Side-chain changes in a nanobody designed against a cytidylyltransferase

The target is a cytidylyltransferase from Pseudomonadota.

Target sequence: MSEGVVIVKVIIPARGGSKGVPGKNIKKLNGVPLLAYPIISAHMTKGITEVFVSTDDEEIKEVALNHDAQVIDRPSEFAQDHSLDIDVMRHAVEYLNDYDDIVQLRATTPMVKPHVLDDVIEYFLIHKGCTSLRSAHESPETAYKSFKLNEIYWGGLFDGQMEDAYDDYYNLPRQLLPKTYNPNGYVDIIRPKHFMSNDNLHGDKMLAYVTPYAHEVDTLDDFKILEAINDNNRA

Starting nanobody, numbered sequentially along the chain: QVQLQESGGGLVQPGGSLRLSCAASGFTIDDAYHRWYRQAPGEEREFVAFINGYSGSTNYADSVKGRFTISRDNGKNTLYLQMNSLKPEDTAVYFCVAYFEDGSASWGQGTQVTVSS

Modelled complex:
Amino acid sequence: MSEGVVIVKVIIPARGGSKGVPGKNIKKLNGVPLLAYPIISAHMTKGITEVFVSTDDEEIKEVALNHDAQVIDRPSEFAQDHSLDIDVMRHAVEYLNDYDDIVQLRATTPMVKPHVLDDVIEYFLIHKGCTSLRSAHESPETAYKSFKLNEIYWGGLFDGQMEDAYDDYYNLPRQLLPKTYNPNGYVDIIRPKHFMSNDNLHGDKMLAYVTPYAHEVDTLDDFKILEAINDNNRA
Amino acid sequence: QVQLQESGGGLVQPGGSLRLSCAASGFTIDDAYHRWYRQAPGEEREFVAFINGYSGSTNYADSVKGRFTISRDNGKNTLYLQMNSLKPEDTAVYFCVAYFEDGSASWGQGTQVTVSS
Repeated sequence: MSEGVVIVKVIIPARGGSKGVPGKNIKKLNGVPLLAYPIISAHMTKGITEVFVSTDDEEIKEVALNHDAQVIDRPSEFAQDHSLDIDVMRHAVEYLNDYDDIVQLRATTPMVKPHVLDDVIEYFLIHKGCTSLRSAHESPETAYKSFKLNEIYWGGLFDGQMEDAYDDYYNLPRQLLPKTYNPNGYVDIIRPKHFMSNDNLHGDKMLAYVTPYAHEVDTLDDFKILEAINDNNRA
Repeated sequence: QVQLQESGGGLVQPGGSLRLSCAASGFTIDDAYHRWYRQAPGEEREFVAFINGYSGSTNYADSVKGRFTISRDNGKNTLYLQMNSLKPEDTAVYFCVAYFEDGSASWGQGTQVTVSS
């Protein structure tokens, strides 16, 4: 009777055509294929009962099966450089014929903790009015100091939006600026009831969940950085 | 060396009960995350039950909630799956598995459960 945990499935999108690091999703980090990390964390998470990898690639499929994940065979048309996440997730829903809420994990954010995933799932379940949940960490470099390029001139991202119409805001000390947060792919929870009928994956009520800084793996240097961090944590 | 060995399977009539055991060696069961899976011929492997060896927290597939109970005896280094109110649909080979924080896993060989009138 005290088991209030809802059973949830995980979908991990992992296509074969990585541009930055060839074979990125199967490249080993501390001897373990990158894709395997979120799979393993999902297996250690009480609230997760099924783990699926959506892939077009036979080597990625082999890694998923070797780590006890099920595979969604993704058509190549949804595995292109320009393919949208919403199309991948819609395909997964139709493939599974299952419209329950989805936990999304990513191989490129491999260091996810099972207890955090369980906390996020519980938090999502008590906030029933949201259209999705997205994890984020506090920005290491505030978005308030970022520029966009307008032809040959810089413009601030928040020009015209600051209180008191202060136009030199990007020169303020960071502690005087509002905090900003970077979506980090640690965990998302998405609702097929929303994105199967609408042209956006997350909707306009994205429940926020703040995590510690989550390292993303996009380059060979990122692999080296994470291996160094992991070695220090094993002491 | 890490090993898991299931036992306690057999033939039982609908409505009956069985208790499966999963004896662990080479590690202590409170240092891992554990699941029971089952697989019927020609079907995909299906999640049955979960226990966090560190905390004792549990979870179950909807198809077995209220009928199956996962538990452990640390003194015997053994996990259990108590299966009550068995149905023909529960017929399968049942596997225990341990997942370790280093990313490795260990599977037992499985034990057959047959529910038939």

All structures and binding outcomes here are computed predictions, and none comes from an experiment.

The first variant, Y99S in CDR3, is a far poorer predicted binder than the starting design. The binder's Tyr99 rests against the target's His43 and hydrogen-bonds to its Asp68. With serine, no reliable binding pose emerges. Serine keeps a hydroxyl, but probably lacks the reach and broad surface that the ring provides. The starting sequence remains the working design, the one on which the next change is made.

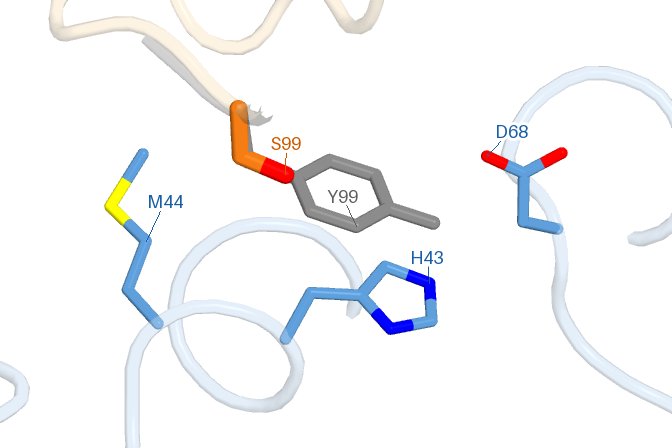
Y99S laid onto the earlier pose, with the old side chain gray, the new one orange, and the target's His43, Met44 and Asp68 blue. Here and below, any dashes link polar atoms that lie close in one sampled model; the text goes by what most predictions agree on, which may be fewer bonds.

E101K, also in CDR3, is predicted to diminish binding greatly. The binder's Glu101 only grazes the target's Met44, yet the lysine variant cannot be placed with confidence. So faint a contact does not explain the loss, although the reversal of charge may play a part.

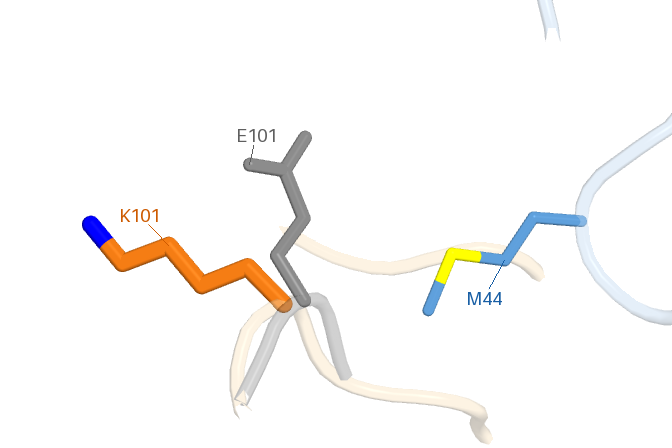
E101K laid onto the earlier pose, beside the target's Met44.

In CDR1, R35S is inferior by the score. The binder's Arg35 lies against the target's His43 and hydrogen-bonds to the backbone of Ala42, His43, Thr45 and Ile48. Arginine suits such a site because its long side chain ends in hydrogen-bond donors that can reach backbone carbonyls. With serine, the nanobody adopts a different pose, in which Ser35 just brushes the target's His67.

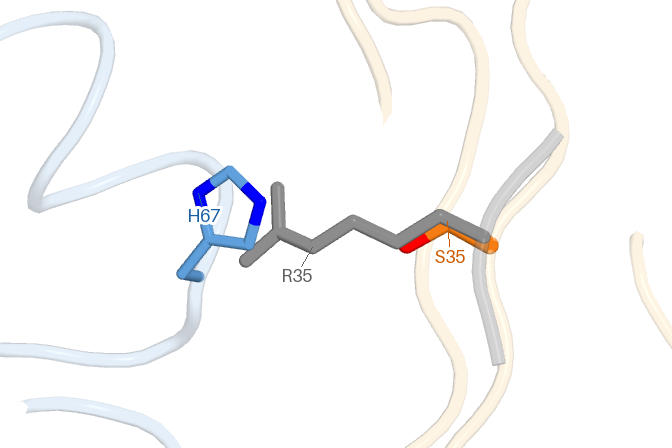
R35S with the old binder laid onto the new pose, near the target's His67.

G103A in CDR3 is predicted to boost binding. The binder's Gly103 hardly reaches the target's Ile40, whereas alanine sits against both Tyr37 and Ile40, and the binder's Tyr99 gains contact with Ile40 as well. The added methyl group plausibly covers a hydrophobic patch on this target helix, and it may also steady the loop. G103A joins the working design.

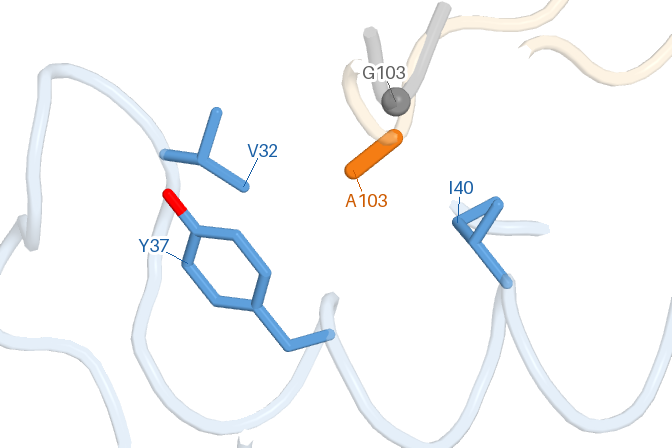
G103A with the target's Val32, Tyr37 and Ile40.

The predicted effect of N59G in CDR2 is strongly negative. The binder's Asn59 leans on the target's Lys46 and hydrogen-bonds to its backbone. Glycine has no side chain for either role, which may be why the variant has no dependable pose.

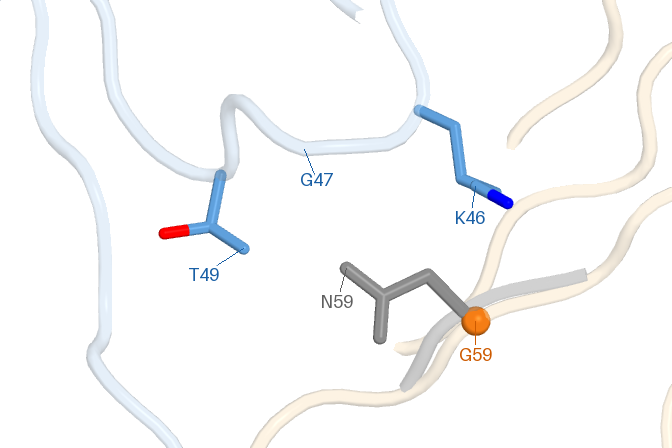
N59G laid onto the earlier pose, with the target's Lys46, Gly47 and Thr49.

R35N gives a much poorer predicted binder. In the working design, Arg35 hydrogen-bonds to the target's backbone at His43, Thr45 and Ile48, but with asparagine the placement of the nanobody becomes uncertain. Asparagine can donate hydrogen bonds too, so polarity alone seems insufficient. Like serine, it is short and uncharged.

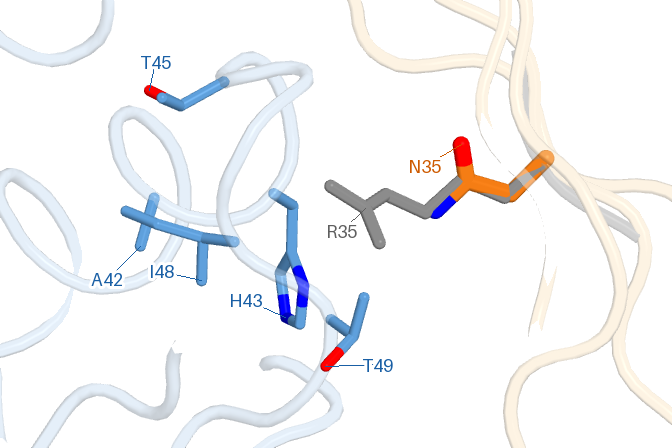
R35N laid onto the earlier pose, with the target's Ala42, His43, Thr45, Ile48 and Thr49.

The CDR3 variant S104T is superior by the score. The binder's Ser104 has no consistent contact with the target, and threonine only skims the target's Ile40. The contacts say little about this gain, though the branched side chain may favor a useful loop shape. The working design now carries G103A+S104T.

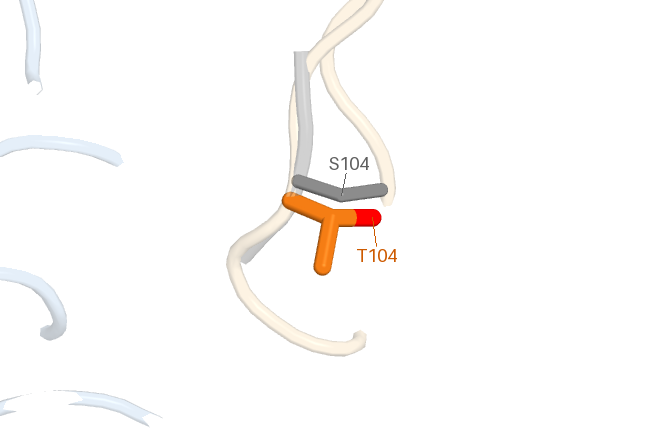
S104T, with no target residue close enough to be drawn.

With Y33L in CDR1, the predicted effect is large and negative. The binder's Tyr33 presses against the target's Met44, and the leucine variant yields no trustworthy pose. Methionine often associates well with aromatic rings, so the flat face of tyrosine may offer something that a branched hydrophobic side chain cannot.

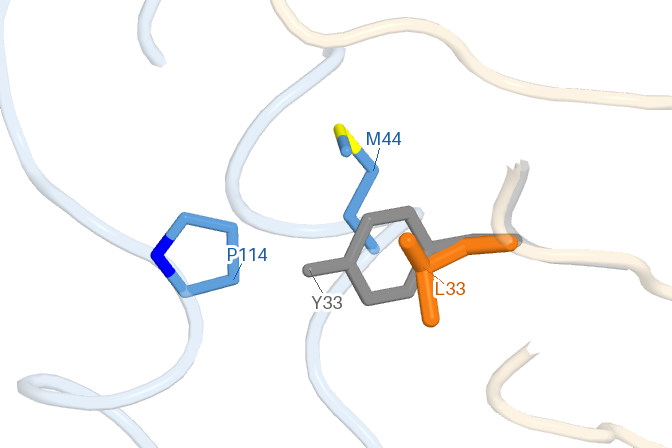
Y33L with the target's Met44 and Pro114.

A105N in CDR3 makes a better predicted binder. Where the binder's Ala105 has no lasting contact, asparagine lies against the target's Ile40 and hydrogen-bonds to Asp68 and to the backbone of Asn66. Its amide appears well matched to these polar groups beside the hydrophobic patch. The change is kept, making the working design G103A+S104T+A105N.

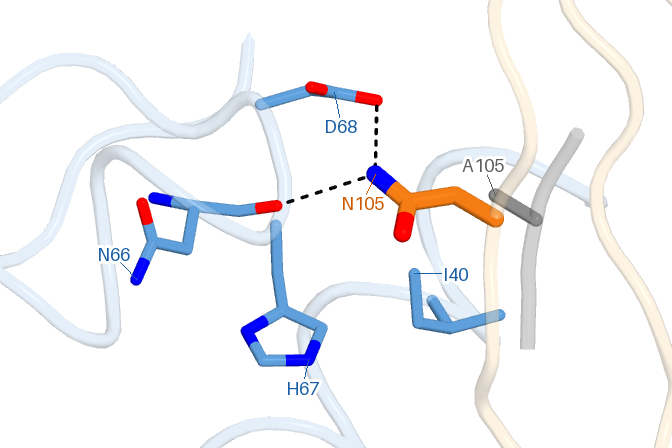
A105N with the target's Ile40, Asn66, His67 and Asp68.

F50S in CDR2 is far inferior by the score. The ring of the binder's Phe50 spans the target's Met44, Thr45 and Lys46, and with serine the complex has no convincing arrangement. A small polar side chain presumably leaves this stretch of the target uncovered.

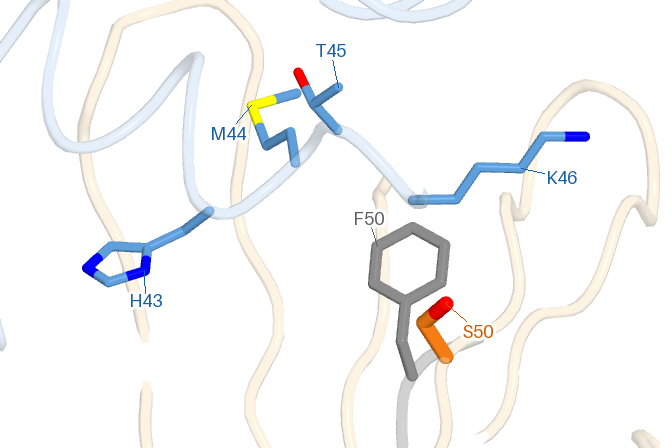
F50S with the target's His43, Met44, Thr45 and Lys46.

A103F leaves predicted binding about the same. Phenylalanine keeps the contacts that the binder's Ala103 makes with the target's Tyr37 and Ile40, and extends to Val32. A methyl group may already capture most of the benefit available here, since touching more of the target brings no clear gain. The working design retains alanine.

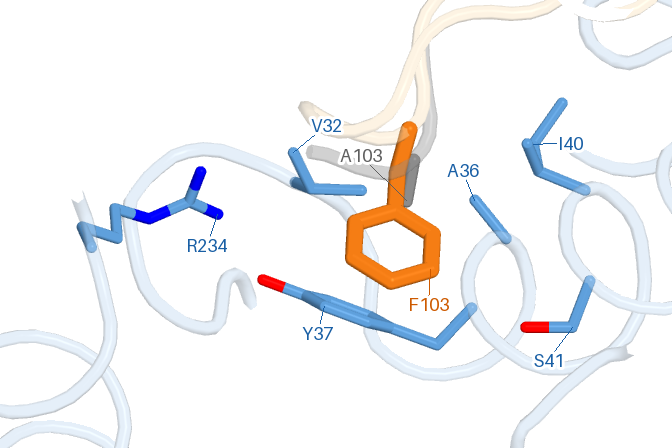
A103F with the target's Val32, Ala36, Tyr37, Ile40, Ser41 and Arg234.

The predicted effect of R35K is roughly neutral. Lysine still rests on the target's His43 and hydrogen-bonds to it, but lacks arginine's bonds to the backbone of Thr45 and Ile48. Set beside the serine and asparagine results, this suggests that length and positive charge matter more than the exact hydrogen-bond pattern. Arg35 stays in the working design.

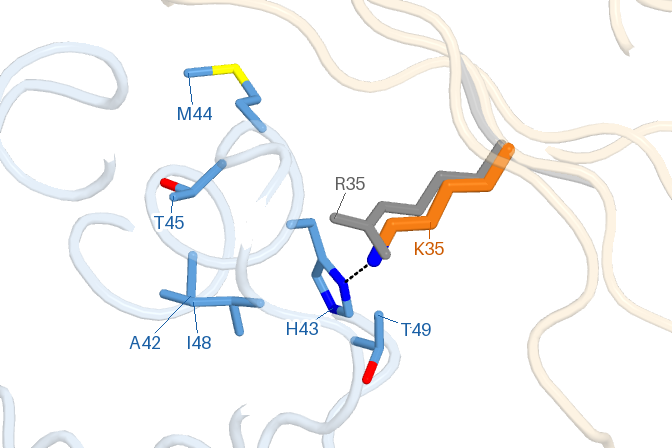
R35K with the target's Ala42, His43, Met44, Thr45, Ile48 and Thr49.

Y99R is predicted to diminish binding sharply. By now the binder's Tyr99 nestles among the target's Ile40, His43, Met44 and Asp68, still hydrogen-bonding to Asp68. Arginine could in principle pair with that aspartate, but the variant finds no reliable pose. Length and a complementary charge apparently cannot stand in for the ring.

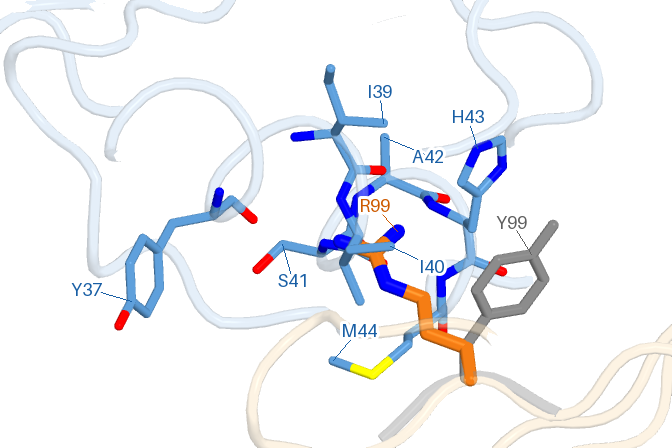
Y99R laid onto the earlier pose, with target residues including Tyr37, Ile40, His43 and Met44.

By the score, F50W is far inferior to the working design. Like the binder's Phe50, tryptophan covers the target's Met44, Thr45 and Lys46, and it adds a hydrogen bond to the backbone of His43. These contacts do not account for the drop. Since serine also fares badly, the site may need a side chain close to phenylalanine in size and shape.

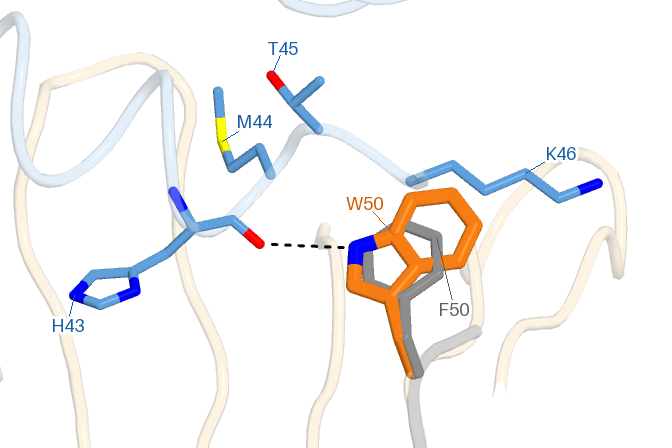
F50W with the target's His43, Met44, Thr45 and Lys46.

Y99E produces a much poorer predicted binder, with no well-defined pose. Glutamate removes the ring that meets the target's Ile40, His43 and Met44, and would bring a negative charge near Asp68. Repulsion may contribute, but neutral, positive and negative replacements all do badly here, so loss of the tyrosine's fit is the likelier common cause.

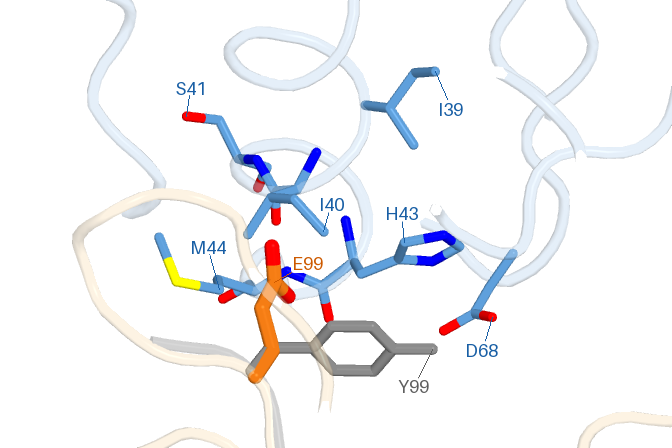
Y99E laid onto the earlier pose, with target residues including Ile40, His43, Met44 and Asp68.

The best design overall is G103A+S104T+A105N, a far better predicted binder than the starting nanobody, with a confidently modelled interface.

Final sequence: QVQLQESGGGLVQPGGSLRLSCAASGFTIDDAYHRWYRQAPGEEREFVAFINGYSGSTNYADSVKGRFTISRDNGKNTLYLQMNSLKPEDTAVYFCVAYFEDATNSWGQGTQVTVSS

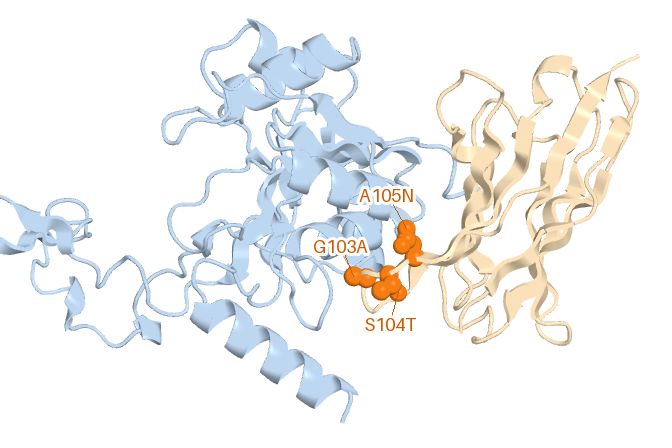
The whole final complex, with the target pale blue, the binder pale orange, and the side chains changed by G103A+S104T+A105N as orange spheres.

The predictions favor a binder that grips the target from His43 to Ile48 with aromatic rings and backbone-directed hydrogen bonds. On the binder, this means tyrosine at 33 against the target's Met44, phenylalanine at 50 across Met44 to Lys46, and tyrosine at 99 linking the helix to Asp68. Binder position 35 appears to need a long, positive side chain, either arginine or lysine, while asparagine at 59 holds the backbone of the target's Lys46. In the binder's framework, Phe47, Lys65 and Trp107 contact the target's Thr49, Gly4 and Asp68 respectively, though no variant tests their importance.

The predicted gains come from modest enlargements of CDR3 residues that start with little or no contact. Alanine at binder position 103 is enough for the target's Tyr37 and Ile40, threonine is preferred to serine at 104 for reasons that remain unclear, and asparagine at 105 reaches the target's Asn66 and Asp68. The predictions argue against replacing the rings at binder positions 33, 50 and 99 with nonaromatic side chains, enlarging Phe50 to tryptophan, putting short neutral residues at 35, removing the side chain at 59, or turning Glu101 into lysine.